Researcher: The target is dithiol-disulfide isomerase from Loigolactobacillus.

Target sequence: MLEIYLFVNPLGDHCLEAERSVLKVANEEQATVHYQFLPLLNLHTVENVMQHYCPAQHNLTTRNNIFQTIYTAALDYKAALFQGKRRGQEFLMALQEALNSQHERYTDELIQQLVIQTGLDMEMFHEDRQSKLAVESFENDQRVANEMKIQKHPSAVIYDYSDPTQDYGILLEDCHSYEVLKQVCHGNYAAALAAQDAAKHPQHNLHILQN

Starting binder: SLILTILEMLVEIAIELYEARRKAMTELIKKGEGPEEQQDLRDQDKYKLKDLRRLLKDLKDEYDKTKDKDLRERLQKLIDAVEKLIKKIEDANN

The two are predicted to dock like this:
Amino acid sequence: MLEIYLFVNPLGDHCLEAERSVLKVANEEQATVHYQFLPLLNLHTVENVMQHYCPAQHNLTTRNNIFQTIYTAALDYKAALFQGKRRGQEFLMALQEALNSQHERYTDELIQQLVIQTGLDMEMFHEDRQSKLAVESFENDQRVANEMKIQKHPSAVIYDYSDPTQDYGILLEDCHSYEVLKQVCHGNYAAALAAQDAAKHPQHNLHILQN
Amino acid sequence: SLILTILEMLVEIAIELYEARRKAMTELIKKGEGPEEQQDLRDQDKYKLKDLRRLLKDLKDEYDKTKDKDLRERLQKLIDAVEKLIKKIEDANN
């Protein structure tokens, strides 16, 4: 059994690719893969969005708007997850498609459209997105990210429970490549590391996480 | 207000994460293990310096613009915390 924790930014332009890659691997490996998509909000995720979408507008006001948008998107994703894992993940991916591929703005109208599109209960969603439970669920995800030393998005942590000699996770940073993720899930860590370097990343993105 | 509350929380988390990495680094050095893992931890710290320096600039610019005494005090505390973290990272990687 594999377990995949995928840390994503709702506004990150490569996170949808990573999510699709995890779903593809999970579908091909079906019976043995459990996965979760966890929102990540830190100083780096905000800086990354600001560099990509607002490069000429580096100031505290722009930084705040990005903070609040990522935070709101994370809580909206948690609210969607309260109505089921699959529907919540569909909401997140549809949001990322709208923002990154369709260049839509994060507005109440967009969120209403996505709630309808994914079959979520609108009244329950609006109650949950402002709830203490959504905030606590989001804060727990940040604690998990900190314990796993997650700094960048997208990042995957993979545990292989079928190997009793492995008591550690594998951290894969910038994990938008299906082929790299597939190799790690098959235990081909040397090939995954080589493929990661061949993708011209300036540093190693494959790490061992000890408990 | 809300901006500063979120930033204060994120800066505190960044400091805690740095301290956790320093602790892990110390254990690797004591064991004489994982030269690649040691280098990866140092490289992660170096990339954070760029983000922290940009944040520091934005905090200082806002401090210079704001007249509200309470906001200035909170901004100064953030500036001091970010400067301290930058210095710790710089000193550890020299």
């Amino acid at each position: 059994m594999l377990e995949i924790y995928l840390f994503v930014n709702p506004l990150g332009d490569h996170c949808l690719e990573a999510e699709r890659s995890v779903l593809k691997v999970a579908n091909e490996e079906q019976a043995t893969v459990h996965y979760q998509f966890l929102p990540l909000l830190n100083l780096h995720t905000v800086e990354n969005v600001m560099q990509h979408y607002c490069p000429a507008q580096h100031n505290l006001t722009t930084r705040n708007n990005i903070f609040q948008t990522i935070y709101t998107a994370a809580l909206d994703y948690k609210a969607a997850l309260f109505q089921g894992k699959r529907r919540g993940q569909e909401f997140l991916m549809a949001l990322q498609e709208a923002l990154n591929s369709q260049h839509e703005r994060y507005t109440d109208e967009l969120i209403q459209q996505l709630v309808i599109q994914t079959g979520l209960d609108m009244e329950m969603f609006h109650e949950d997105r402002q709830s203490k439970l959504a905030v606590e669920s989001f804060e727990n995800d940040q604690r998990v990210a900190n314990e796993m030393k997650i700094q960048k998005h997208p990042s995957a942590v993979i545990y292989d429970y079928s190997d009793p000699t492995q008591d550690y996770g594998i951290l894969l940073e910038d994990c938008h490549s299906y082929e790299v993720l597939k190799q790690v899930c098959h235990g081909n860590y040397a090939a995954a590391l080589a493929a990661q370097d061949a993708a011209k990343h300036p540093q190693h993105n494959l790490h061992i996480l000890q408990n | 207000s809300l901006i500063l509350t979120i930033l204060e929380m994120l800066v505190e988390i960044a400091i805690e994460l740095y301290e956790a990495r320093r602790k892990a680094m110390t254990e690797l050095i004591k064991k004489g293990e994982g030269p690649e893992e040691q280098q990866d931890l140092r490289d992660q710290d170096k990339y954070k310096l760029k983000d922290l320096r940009r944040l520091l600039k934005d905090l200082k610019d806002e401090y210079d613009k704001t007249k509200d005494k309470d906001l200035r005090e909170r901004l100064q505390k953030l500036i001091d915390a970010v400067e301290k973290l930058i210095k710790k990272i710089e000193d550890a990687n020299n």

Modeller: Every structure and outcome here is a computer prediction, with nothing measured in a lab.

Researcher: What does mutating the binder's aspartate 51 to serine do?

Modeller: The prediction hardly moves, so the starting design remains the incumbent. Asp51, on helix 2, hydrogen-bonds to target His44 but lies near the like-charged target Glu47. Serine sheds both the bond and the charge, while binder Tyr47 picks up His44, so the effects may cancel.

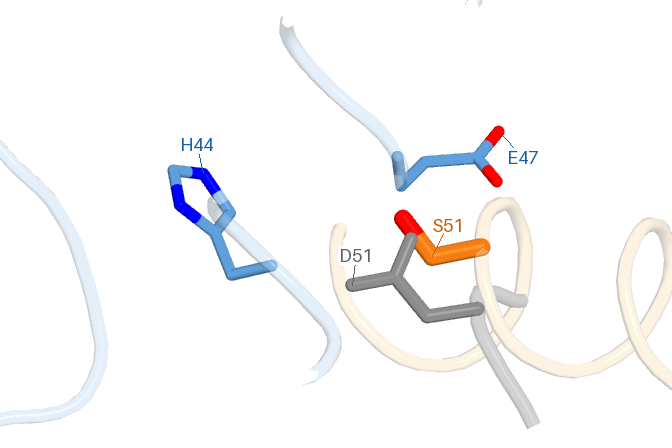
Binder aspartate 51 to serine, with the old side chain gray, the new one orange, and target His44 and Glu47 blue. Only one of the repeated predictions is pictured each time, with dashes for its possible hydrogen bonds; the text counts only contacts that most of the models share.

Researcher: And aspartate 51 to glutamate?

Modeller: That is a predicted gain, and it becomes the incumbent. Glu51 keeps the hydrogen bond to target His44 and now also rests against it, although binder Lys48 loses its bond to target Gln151. The charge is unchanged, so the extra reach probably helps.

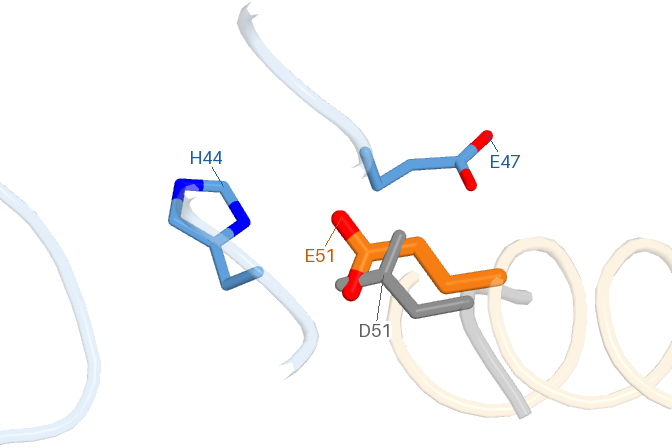
Binder aspartate 51 to glutamate, beside target His44 and Glu47.

Researcher: What about isoleucine 3 to tyrosine, in the binder's opening loop?

Modeller: It comes out about level, and Ile3 stays. The ring keeps the contact with target Asn64 and adds Leu60, to no evident benefit.

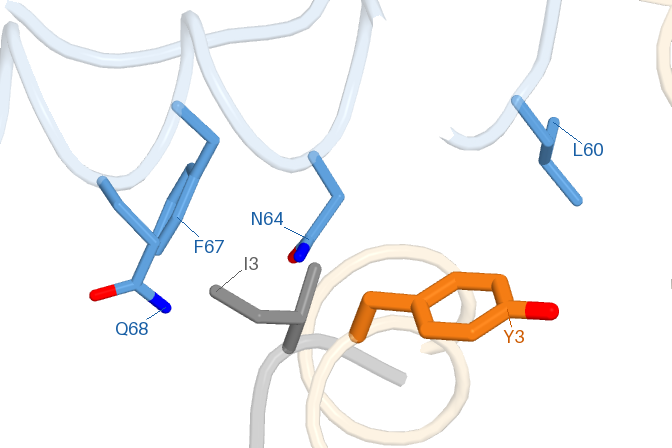
Binder isoleucine 3 to tyrosine, with target Leu60, Asn64, Phe67 and Gln68.

Researcher: Glutamate 36 to glutamine, on helix 2?

Modeller: No real change is predicted, so it is not kept. Either residue lies against target His204, suggesting the charge matters little. A new hydrogen bond from binder Gln44 to target Glu173 brings no net advantage.

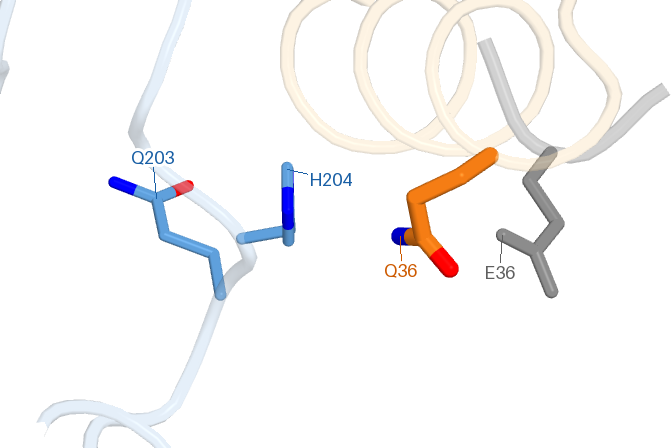
Binder glutamate 36 to glutamine, near target Gln203 and His204.

Researcher: How does leucine 55 to isoleucine fare together with aspartate 58 to glutamate?

Modeller: The variant roughly ties with the incumbent, which stands. Both helix 2 mutations preserve the chemistry: residue 55 still touches target Leu43 and Arg63, and residue 58 keeps its salt bridge to Arg63. The longer acid reaches target His58 and Leu60 as well as Asn59.

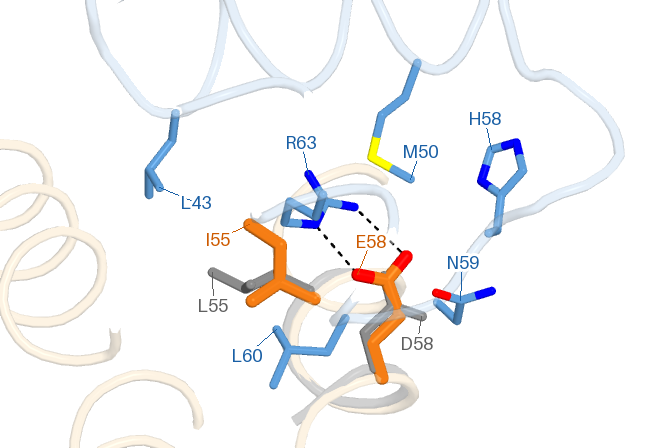
Binder leucine 55 to isoleucine and aspartate 58 to glutamate, with target Leu43, His58, Asn59, Leu60 and Arg63.

Researcher: Isoleucine 6 to tyrosine, on helix 1?

Modeller: This brings a predicted gain and is carried forward. Ile6 lies against target Phe67. Tyrosine keeps that contact, meets target Asn64 and hydrogen-bonds to its backbone. An aromatic ring with a polar tip plausibly suits this mixed surface. Elsewhere, binder Asp40 gains a hydrogen bond to target His207.

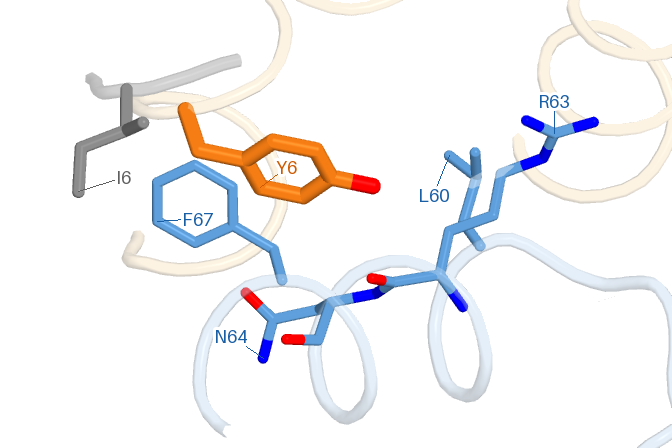
Binder isoleucine 6 to tyrosine, among target Leu60, Arg63, Asn64 and Phe67.

Researcher: And next door, threonine 5 to serine?

Modeller: The result is neutral, and Thr5 remains. Neither side chain makes lasting contact with the target.

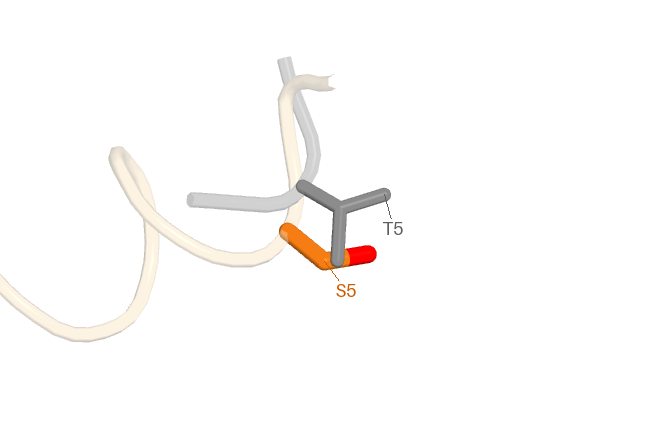
Binder threonine 5 to serine, with no target residue near enough to draw.

Researcher: What happens with leucine 55 to arginine?

Modeller: A large predicted loss follows, so Leu55 stays. Leucine sits against target Leu43 and Arg63, whereas the variant cannot be placed reliably on the target. My inference is that a long, positive side chain suits neither the nonpolar Leu43 nor the positive Arg63. That fits the tolerance of isoleucine here.

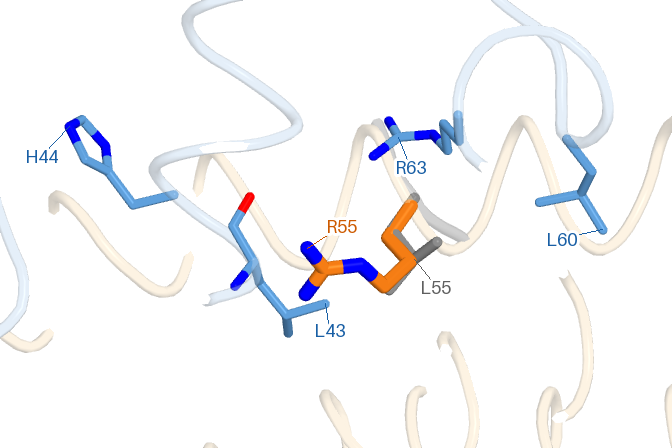
Binder leucine 55 to arginine, overlaid on the incumbent's pose, with target Leu43, His44, Leu60 and Arg63.

Researcher: Leucine 17 to glutamate, on helix 1?

Modeller: The predicted gain is large, making this the incumbent. Leu17 leans on target Lys149, while Glu17 instead contacts and hydrogen-bonds to target Asn42. An acid may suit these polar, partly positive surroundings better. Other contacts shift too: binder Leu2 meets target Asn64, and binder Tyr6 trades Asn64 for target Gln68 and Tyr71. The new bond may therefore be only part of the explanation.

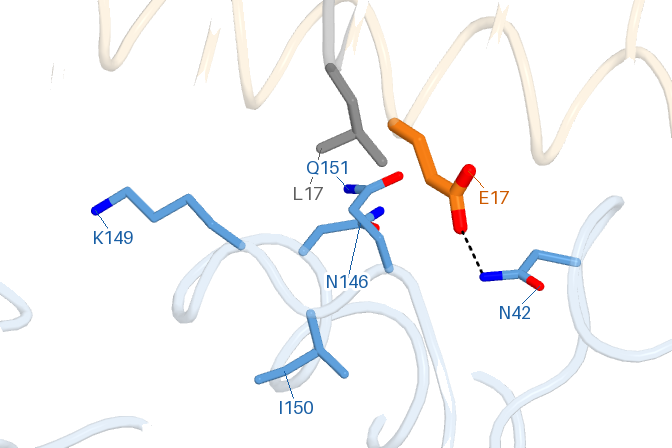
Binder leucine 17 to glutamate, with target Asn42, Asn146, Lys149 and Gln151.

Researcher: What about leucine 7 to isoleucine plus leucine 71 to lysine?

Modeller: Together they make little difference, and neither is kept. On helix 1, Ile7 retains target Leu60 and Asn64 and adds Arg63. Binder position 71, on helix 3, has no stable target contact either way.

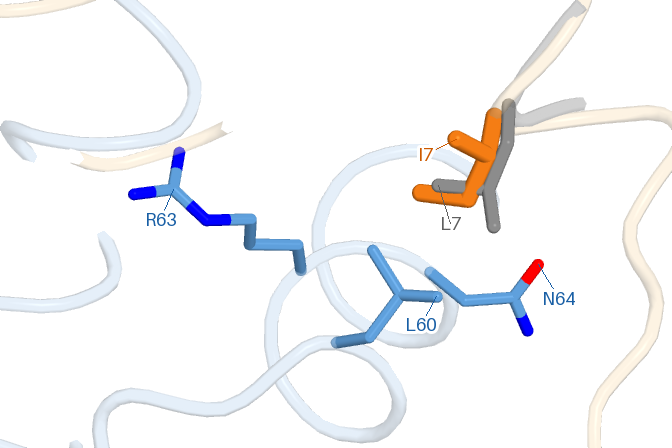
Binder leucine 7 to isoleucine, beside target Leu60, Arg63 and Asn64.

Researcher: And leucine 7 to asparagine?

Modeller: That gives a predicted loss, leaving Leu7 in place. Asparagine touches target Leu60 but no longer Asn64, and binder Leu2 and Ile3 also lose interactions with Asn64. Since isoleucine is tolerated, a nonpolar side chain here probably helps seat this end of the binder.

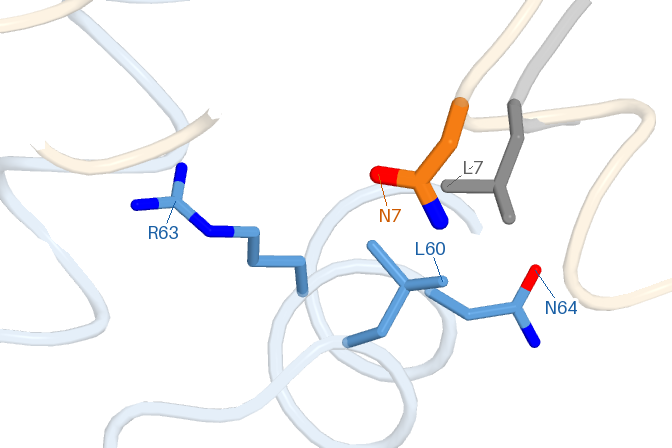
Binder leucine 7 to asparagine, beside target Leu60, Arg63 and Asn64.

Researcher: Leucine 2 to tyrosine, in the opening loop?

Modeller: The variant shows a predicted loss and is set aside. Leu2 nestles against target Leu60, Thr61 and Asn64, while tyrosine only grazes Asn64 and Gln68. The ring may be too bulky for that spot. Binder Arg21 also loses its hydrogen bond to target Gln151.

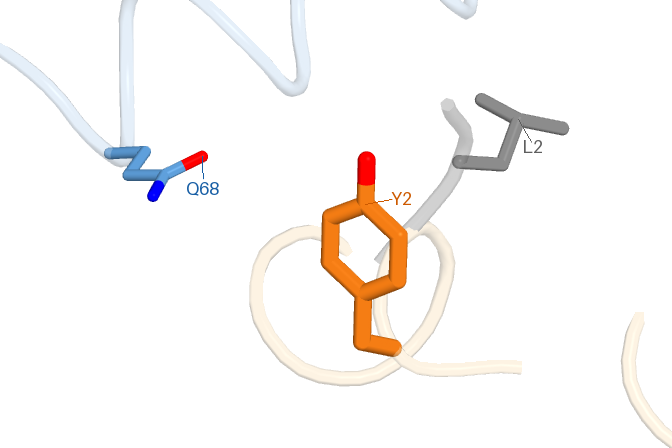
Binder leucine 2 to tyrosine near target Gln68, with the old binder overlaid on the new pose.

Researcher: How about arginine 21 to serine, on helix 1?

Modeller: It is a predicted loss, so Arg21 stays. Arginine hydrogen-bonds to target Gln151, which serine scarcely reaches. Binder Gln44 also stops resting on Gln151, and binder Ile13 leaves target Leu41. Serine seems too short to support this part of the interface.

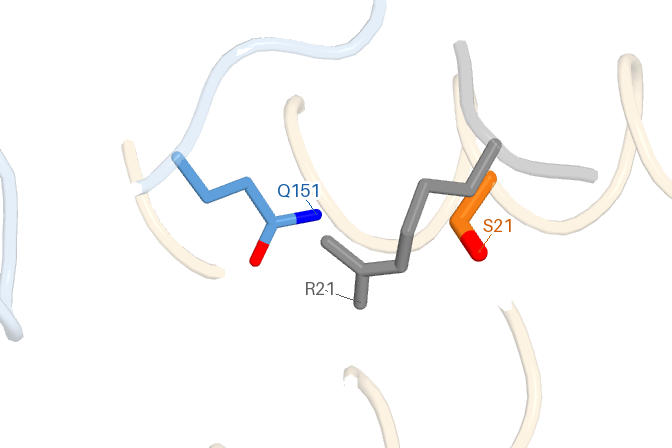
Binder arginine 21 to serine, with target Gln151.

Researcher: Aspartate 58 to serine?

Modeller: The incumbent holds, as this is a large predicted loss. Asp58 forms a salt bridge with target Arg63 and touches target Asn59 and Leu60. The variant has no dependable modelled placement, so its contacts are unknown. Glutamate keeps the bridge and is tolerated, which points to the negative charge as the important feature.

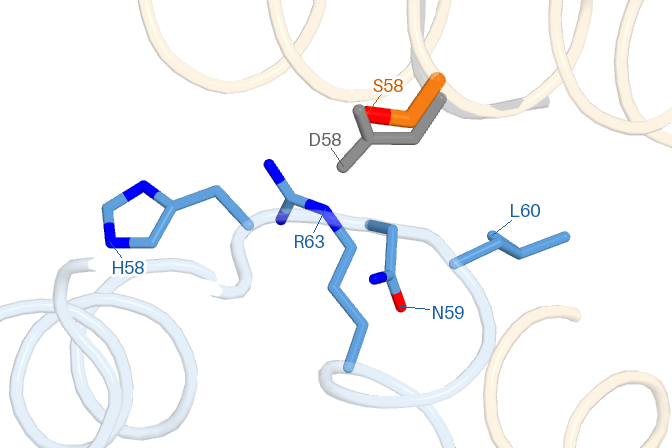
Binder aspartate 58 to serine, overlaid on the incumbent's pose, with target His58, Asn59, Leu60 and Arg63.

Researcher: What of serine 1 to threonine with lysine 48 to glutamine?

Modeller: The pair yields a predicted gain, and both are kept. At the binder's tip, Ser1 only brushes target Asn64 and Asn65, whereas Thr1 hydrogen-bonds to Asn64 through its own backbone. On helix 2, Lys48 skims target Asn42, Leu43, His44 and Gln151, and Gln48 skims only Gln151. Binder Gln44 and Tyr47 gain interactions with Gln151, while binder Glu17 and Arg21 lose their hydrogen bonds to the target. Neither mutation can be credited alone.

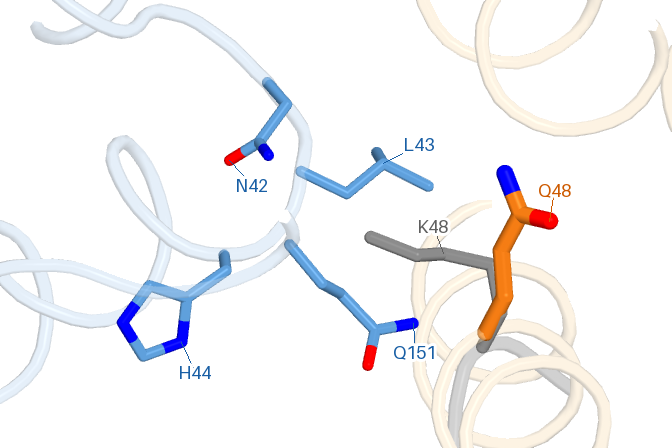
Binder lysine 48 to glutamine, with target Asn42, Leu43, His44 and Gln151.

Researcher: Leucine 59 to serine, on helix 2?

Modeller: The prediction is essentially unchanged, and Leu59 stays. Serine gives up most of the contact with target Leu60, perhaps tolerably because several other binder residues also cover it.

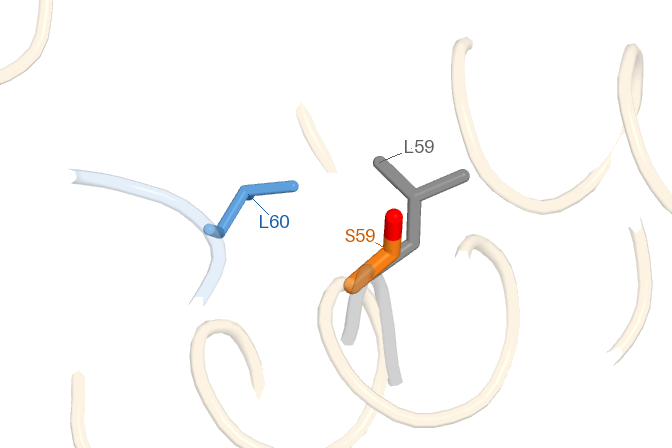
Binder leucine 59 to serine, next to target Leu60.

Researcher: Which design comes out best, and what does this target want?

Modeller: The best carries Thr1, Tyr6, Glu17, Gln48 and Glu51. It is a large predicted gain over the start, with a confidently modelled interface.

Final binder: TLILTYLEMLVEIAIEEYEARRKAMTELIKKGEGPEEQQDLRDQDKYQLKELRRLLKDLKDEYDKTKDKDLRERLQKLIDAVEKLIKKIEDANN

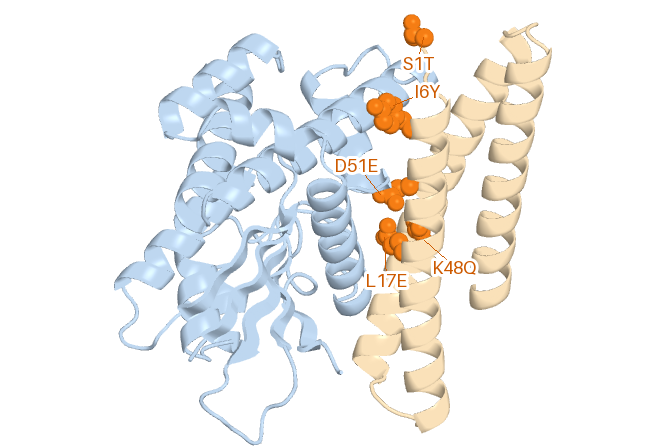
The whole final complex, with the target pale blue, the binder pale orange, and side chains that differ from the start as orange spheres.

Modeller: The predictions favor aliphatic side chains at binder positions 2, 7 and 55, around target Leu60, Arg63 and Asn64, and an acid at 58 to pair with Arg63. They favor tyrosine at 6, which joins binder Met9, Leu10 and Ile13 on target Phe67, though those three are untested by mutation.

In the more polar regions, they prefer glutamate at binder position 51, reaching target His44, along with glutamate over leucine at 17 and arginine over serine at 21. Those last two lack their target hydrogen bonds in the final model, so the preferences are clearer than their causes. Binder Thr1 and Gln48 are supported only as a pair.

Above all, the predictions argue against arginine at binder position 55 and against removing the acid at 58. They also disfavor tyrosine at 2 and asparagine at 7. Extra contact alone, as with tyrosine at 3, need not improve predicted binding.